Nanobody design against an archaeal MoaD/ThiS family protein

The target was a MoaD/ThiS family protein from a Nitrososphaeria archaeon.

Target sequence: MVSRVLIVQLYGHLRRDASSQYLEIRLGEKKPLIAALNLLPESVRRQILDERGGIRPGFLILVNDVDARTVHGYEVEVSDSDRIVIVPMIHGGGN

Starting nanobody, numbered sequentially rather than by an antibody scheme: QVQLQESGGGLEQPGGSLRLSCATSGVTFSLELVGWYRQAPGKQRELVATFFGDGRTKYADFVEGRFTISRDNAKNTVYLQMNGLRPEDTAVYYCHAVFLVPETEEALPYWGQGTQVTVSS

In silico complex, binder last:
Amino acid sequence: MVSRVLIVQLYGHLRRDASSQYLEIRLGEKKPLIAALNLLPESVRRQILDERGGIRPGFLILVNDVDARTVHGYEVEVSDSDRIVIVPMIHGGGN
Amino acid sequence: QVQLQESGGGLEQPGGSLRLSCATSGVTFSLELVGWYRQAPGKQRELVATFFGDGRTKYADFVEGRFTISRDNAKNTVYLQMNGLRPEDTAVYYCHAVFLVPETEEALPYWGQGTQVTVSS
């Protein structure tokens, strides 16, 4: 059995070189979404999280295909084997 | 601009069938995914099924093979065929569509206004 990891898949400007569009993070245990995002490399984290640790506006974040903001208000936990997709939104997107 | 229109809800007997439709209009971008969600009174909205732009599908465990999600590309419509309906399937069903701009990989997410499904007990 290969080790289970959280997959964080990045789109748009978040993957500047396109050589890899995802990151693997081993959590070890279930964590709140925000805590998991804080484990991202600084260059990515700074684009997604503000100085207070909150998620910046302008991103769609899917946790296992679920729109985390709309369904959970970002109040959701993630674990190894889960998948987070982070996509920049066009200014003024739907909803 | 972009509009999502759900339809096909209604009242059914246990064991019956309904087909929900999620039609999109005003879109020139590629579809990344469409998710059907449902929300019963007093409960959280929950994912039922997802159709991905590459043709893959996924279903919540509670579907137990009773529902099928599909797409008619010519009509820009995603369907949820619901068979073997149960009283616990009673909920408002919402369509969530995400489109991507190919050049920038930026998302355009949209939610429909919902369609009521009621299965008599």
């Amino acid at each position: 059995m290969v080790s289970r990891v959280l997959i964080v898949q990045l789109y748009g400007h978040l993957r500047r070189d396109a050589s890899s569009q995802y990151l693997e993070i081993r959590l070890g245990e279930k964590k709140p979404l925000i805590a998991a995002l804080n484990l991202l490399p600084e260059s990515v984290r700074r684009q997604i999280l503000d100085e207070r640790g909150g998620i910046r506006p302008g991103f769609l974040i899917l946790v296992n295909d679920v729109d985390a903001r709309t369904v959970h208000g970002y109040e959701v936990e993630v674990s190894d084997s889960d998948r987070i997709v982070i996509v920049p939104m066009i200014h003024g997107g739907g909803n | 601009q972009v509009q999502l229109q759900e339809s096909g809800g209604g009242l059914e007997q246990p064991g019956g069938s309904l087909r929900l439709s999620c039609a999109t209009s005003g879109v020139t971008f590629s579809l990344e995914l469409v998710g059907w969600y449902r929300q019963a009174p007093g409960k959280q909205r929950e994912l039922v099924a997802t159709f991905f732009g590459d043709g893959r599908t996924k279903y919540a465990d509670f579907v137990e093979g009773r529902f099928t999600i599909s797409r008619d590309n010519a009509k820009n419509t995603v369907y949820l065929q619901m068979n073997g309906l149960r009283p616990e399937d009673t909920a408002v069903y919402y369509c969530h569509a995400v489109f991507l701009v190919p050049e920038t990989e930026e998302a355009l997410p949209y939610w429909g206004q919902g369609t009521q499904v009621t299965v008599s007990s």

All structures and outcomes described here were computed, not measured in an assay.

Step 1. The takeaway for A107V was that predicted binding deteriorated sharply, so the starting design remained the baseline. The binder's Ala107, in CDR3, had rested against target Leu60 and Val87 and formed backbone hydrogen bonds with Pro88 and Ile90. With valine, the complex could not be modelled reliably. A branched side chain was probably too bulky where the two backbones ran so close.

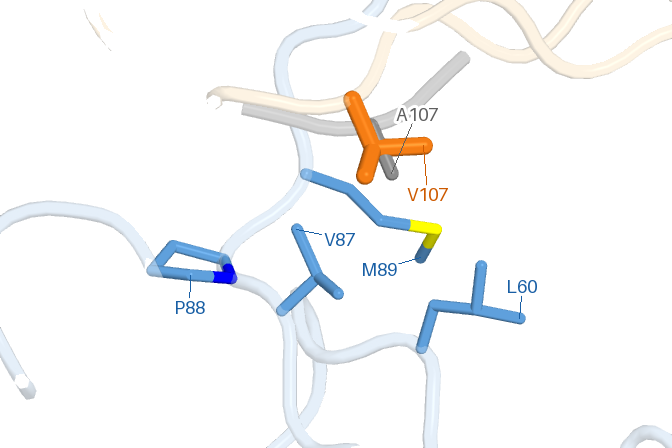
A107V beside target Leu60, Val87, Pro88 and Met89, with the old side chain gray, the new one orange and target residues blue. These views use one predicted model apiece and draw its polar contacts as dashes; some don't hold up in repeat predictions, and the text doesn't count them.

Step 2. Following E106M, the nanobody was predicted to bind more weakly, and the replacement was dropped. In CDR3, methionine lay against target Pro88 and Ile90 just as glutamate had. The contacts did not explain the loss, but a more hydrophobic side chain brought no benefit despite these nonpolar neighbours.

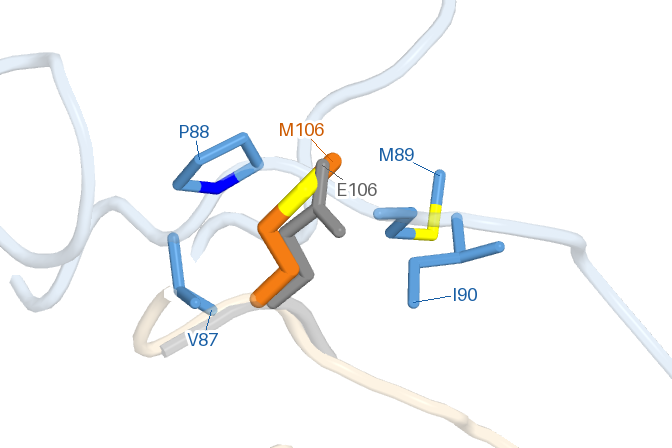
E106M with target Val87, Pro88, Met89 and Ile90.

Step 3. The next change was E32V, and the modelled hold on the target became looser. Glu32 in CDR1 had hydrogen-bonded to target Tyr11, whereas valine, short and nonpolar, made no consistent contact. The missing bond was the likely cost, and glutamate stayed.

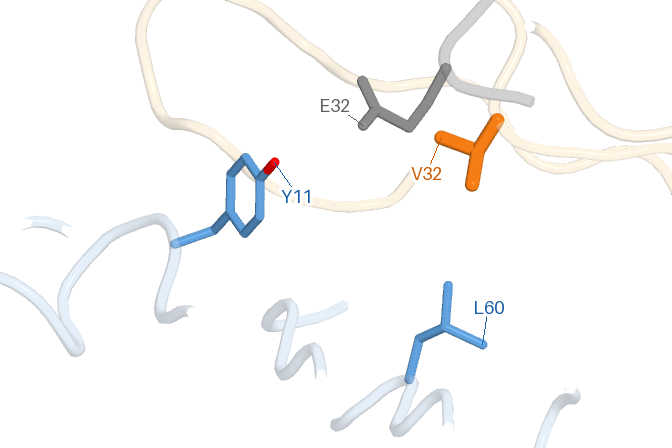
E32V with target Tyr11 and Leu60.

Step 4. Predicted binding with L33Y worsened greatly. Leu33 in CDR1 had only grazed target Leu62, and the tyrosine variant had no dependable placement on the target. That light contact apparently did not mean there was room for an aromatic ring. The baseline kept leucine.

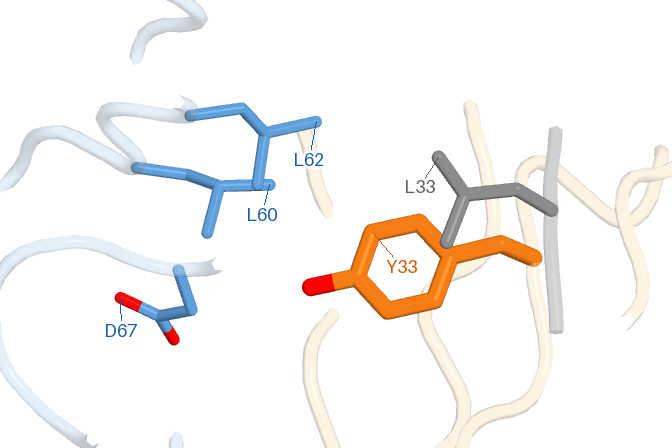
L33Y with target Leu60, Leu62 and Asp67.

Step 5. Bearing L108G, the nanobody was expected to bind far less strongly, and the variant was set aside. Leu108 in CDR3 had leaned on target Ile90, and without it no convincing complex emerged. Glycine removed a hydrophobic contact and may also have loosened the backbone next to the hydrogen bonds made by the binder's Ala107.

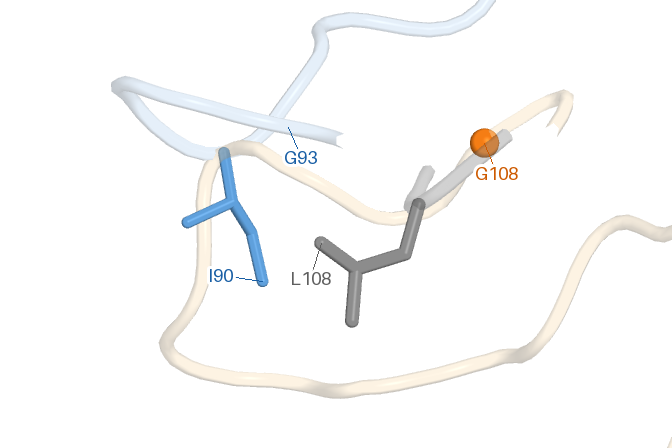
L108G laid onto the earlier design's pose, with target Ile90 and Gly93.

Step 6. When it came to T50R, computed binding got much worse. Thr50 in CDR2 had sat at the edge of contact with target Asp65. Arginine might have paired with that acid, but the binding arrangement became uncertain, perhaps because so long a side chain could not fit. Threonine was retained.

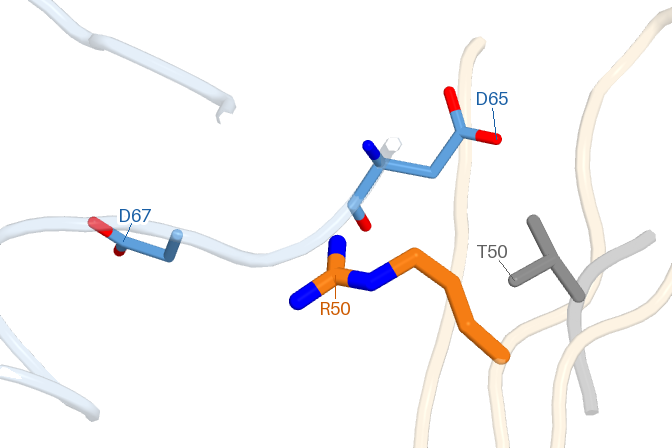
T50R with target Asp65 and Asp67.

Step 7. For T104Y, the upshot was a steep fall in predicted binding, leaving the baseline unchanged. Thr104 in CDR3 had only brushed target Gly12, yet tyrosine gave no trustworthy model of the complex. So slight a contact could not account for the result; an effect on the shape of CDR3 was one possibility.

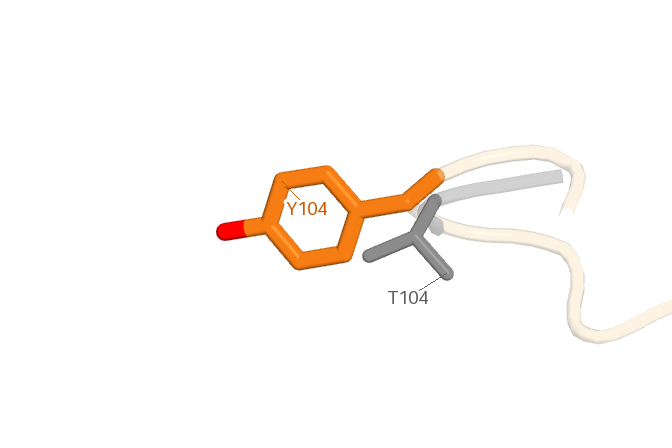
T104Y, with no target residue close enough to be drawn.

Step 8. After H96Y, modelled binding was weaker. His96 in CDR3 had rested against target Asp67, and tyrosine preserved that contact while adding a hydrogen bond to the same residue. The extra bond did not translate into a better design, for reasons the contacts left unclear. Histidine stayed.

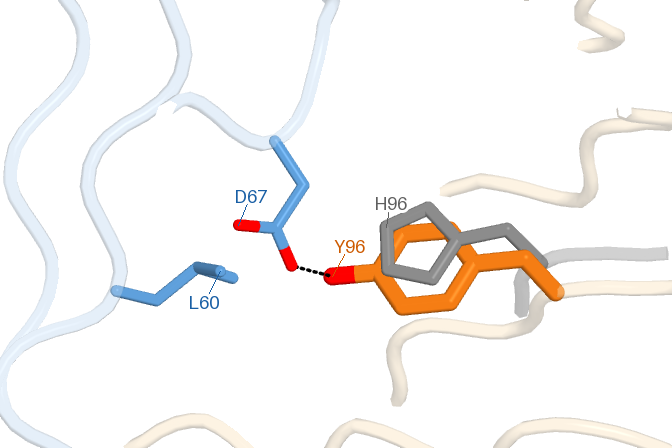
H96Y with target Leu60 and Asp67.

Step 9. The replacement E105Q loosened the predicted hold and was not kept. Glu105 in CDR3 had lain against target Tyr11, hydrogen-bonded to the backbone of Gly12 and formed a salt bridge with Arg15 in a helix. Glutamine still met Tyr11, but lost the Gly12 bond and offered Arg15 only a neutral hydrogen bond. The binder's Ala107 also lost contact with target Leu60. Since the two side chains are similar in size, the negative charge appeared to matter.

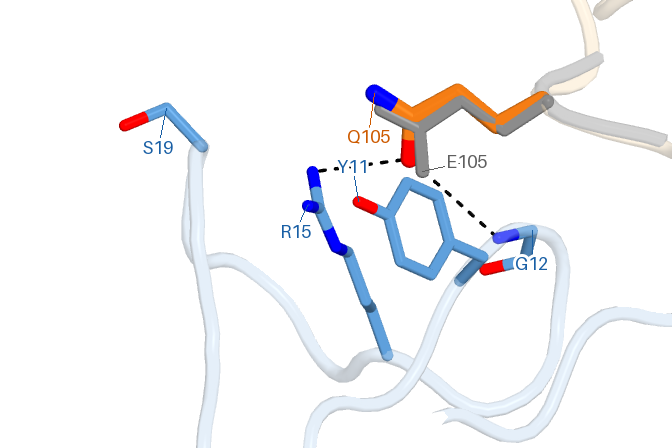
E105Q with target Tyr11, Gly12, Arg15 and Ser19.

Step 10. Computed binding with V101T improved, and this variant became the baseline. Val101 in CDR3 had packed against target Ile90, which threonine, similar in shape but polar, scarcely reached. Two framework contacts appeared elsewhere: the binder's Leu47 met target Asp65, and its Trp111 met target Asp67. The benefit may therefore have come from a small shift in how the whole nanobody sat.

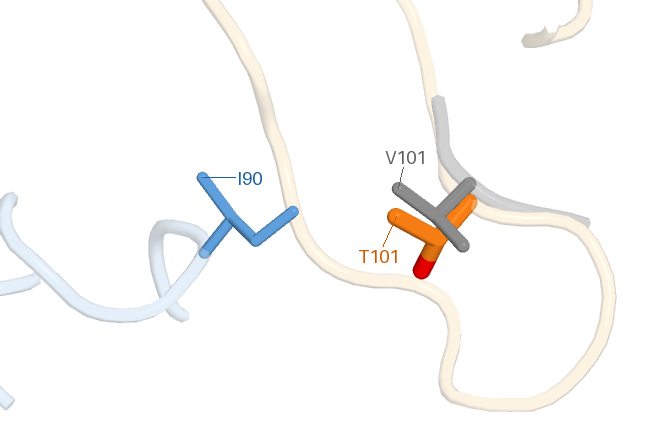
V101T with target Ile90.

Step 11. Carrying A107V, now on top of V101T, the nanobody was predicted to bind far less strongly than the baseline. Alanine's fit against target Leu60 and Val87, with its backbone bonds to Pro88 and Ile90, again gave way to an unreliable model. The same result in both backgrounds supported a tight size limit, and alanine remained.

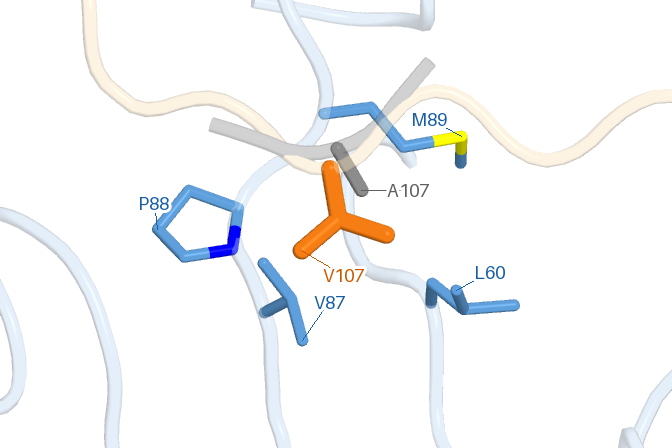
A107V laid onto the earlier design's pose, with target Leu60, Val87, Pro88 and Met89.

Step 12. As for E106F, expected binding got much worse, and the baseline stood. Glutamate had lain along target Pro88 and Ile90, but phenylalanine yielded no credible complex. Taken with methionine in step 2, this suggested that the position preferred a polar or charged side chain, and tolerated a rigid ring less well than a flexible chain.

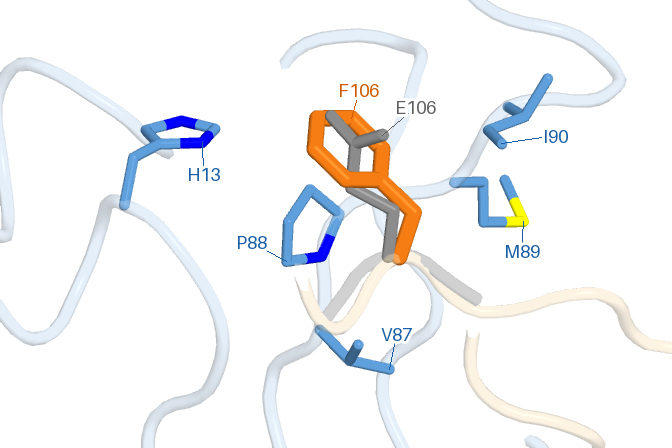
E106F with target His13, Val87, Pro88, Met89 and Ile90.

Step 13. The takeaway for P109S was that predicted binding improved greatly, and it joined V101T in the baseline. Pro109 in CDR3 had packed against target Met89, while serine instead made a backbone-to-backbone hydrogen bond with target His91. Proline lacks an amide hydrogen and restricts the chain, so removing it plausibly let CDR3 extend its pairing with the target's C-terminal stretch.

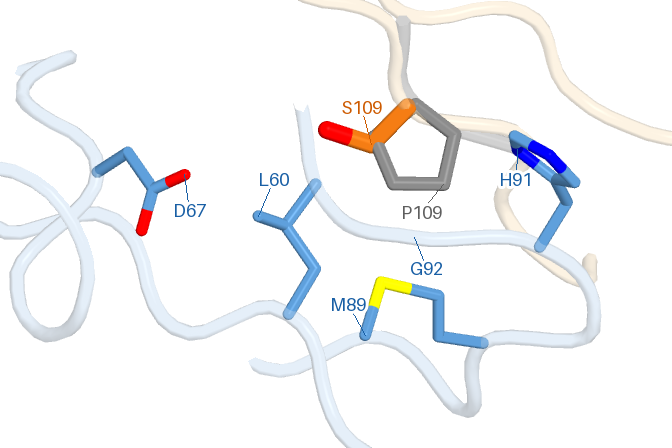
P109S with target Leu60, Asp67, Met89, His91 and Gly92.

Step 14. Following E105L, modelled binding was far weaker, and glutamate was kept. Leucine still touched target Tyr11 and bonded to Gly12 through its backbone, but the salt bridge to Arg15 vanished, as did the bond from the binder's Glu32 to Tyr11. The binder's Thr101 gained contact with target Ile90, and its Ser109 gained contact with Leu60 and a backbone bond to Gly93, without making up the loss. As in step 9, Arg15 seemed to need an acidic partner.

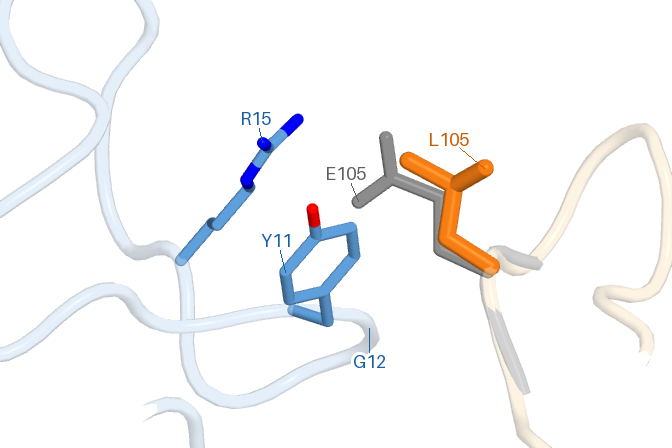
E105L with target Tyr11, Gly12 and Arg15.

Step 15. The change to consider next was K58E, which left the predicted hold much looser. Lys58 in CDR2 had formed a salt bridge with target Asp65, and after the charge reversal no reliable arrangement was found. Glutamate probably turned attraction into repulsion near a loop that also carried Asp67. The baseline retained lysine.

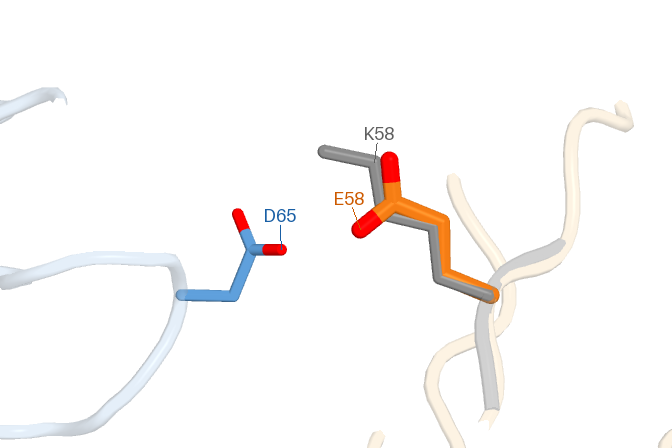
K58E laid onto the earlier design's pose, with target Asp65.

Step 16. Expected binding with F52N worsened, so phenylalanine stayed. Its ring, in CDR2, had rested on target Asp65, whereas asparagine found no lasting contact. In the framework, Tyr37 lost its bond to the backbone of target Asp67, and Leu47 and Trp111 lost the contacts gained in step 10. The binder's Leu33 did reach Asp65, and its Glu105 and Ser109 added backbone bonds to target Gly12 and Gly93. The ring may have helped seat the framework against the acidic loop.

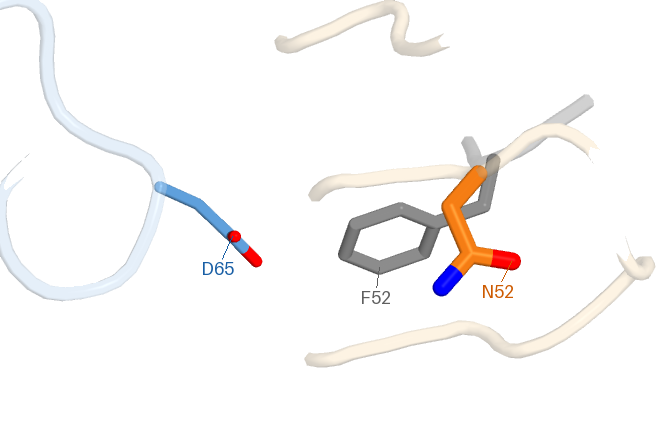
F52N with target Asp65.

Step 17. Bearing Y110W, the nanobody was computed to bind less strongly, and the replacement was dropped. Tyr110 in CDR3 had packed against target His91, but tryptophan gave up that contact and only skimmed Gly93. The larger ring presumably fitted less well, and a new backbone bond between the binder's Glu105 and target Gly12 did not compensate.

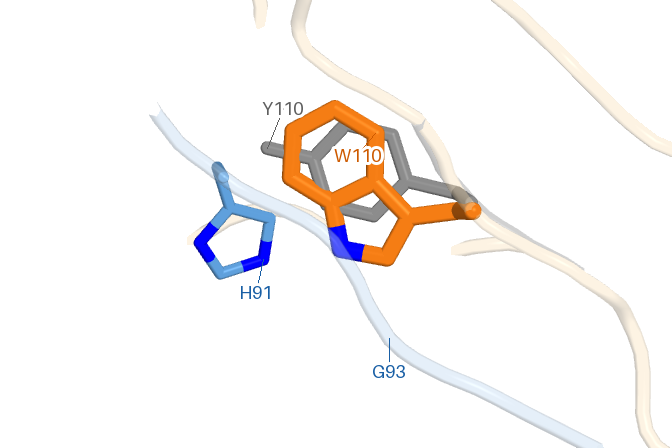
Y110W with target His91 and Gly93.

The best design overall carried V101T and P109S. It was predicted to bind far better than the starting nanobody, with a confidently modelled interface.

Final sequence: QVQLQESGGGLEQPGGSLRLSCATSGVTFSLELVGWYRQAPGKQRELVATFFGDGRTKYADFVEGRFTISRDNAKNTVYLQMNGLRPEDTAVYYCHAVFLTPETEEALSYWGQGTQVTVSS

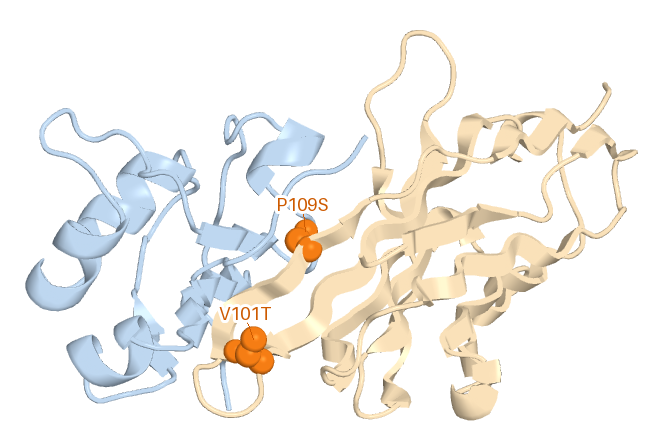
The whole final complex, with the target pale blue, the binder pale orange and the side chains that differ from the start as orange spheres.

The predictions favored a CDR3 that paired its backbone with target Pro88, Ile90 and His91. That went with a small alanine at binder position 107, hydrophobic leucine at 108, serine rather than proline at 109 and tyrosine rather than tryptophan at 110. Glutamate did better than nonpolar side chains at 106, and threonine did better than valine at 101.

Two polar patches supported this pairing. At target Tyr11, Gly12 and Arg15, the models preferred binder glutamates at 32 and 105. At the loop bearing target Asp65 and Asp67, they preferred a positive lysine at 58, an aromatic ring at 52 and histidine over tyrosine at 96. The binder's framework residues Tyr37, Leu47 and Trp111 also lay against that loop, though they were never varied.

The predictions argued against adding bulk at binder positions 33, 50, 104 and 107, stripping the side chain from 108, or removing or reversing the charges that met target Arg15 and Asp65. They favored freeing the backbone for hydrogen bonding and preserving the salt bridges over filling apparent gaps with larger side chains.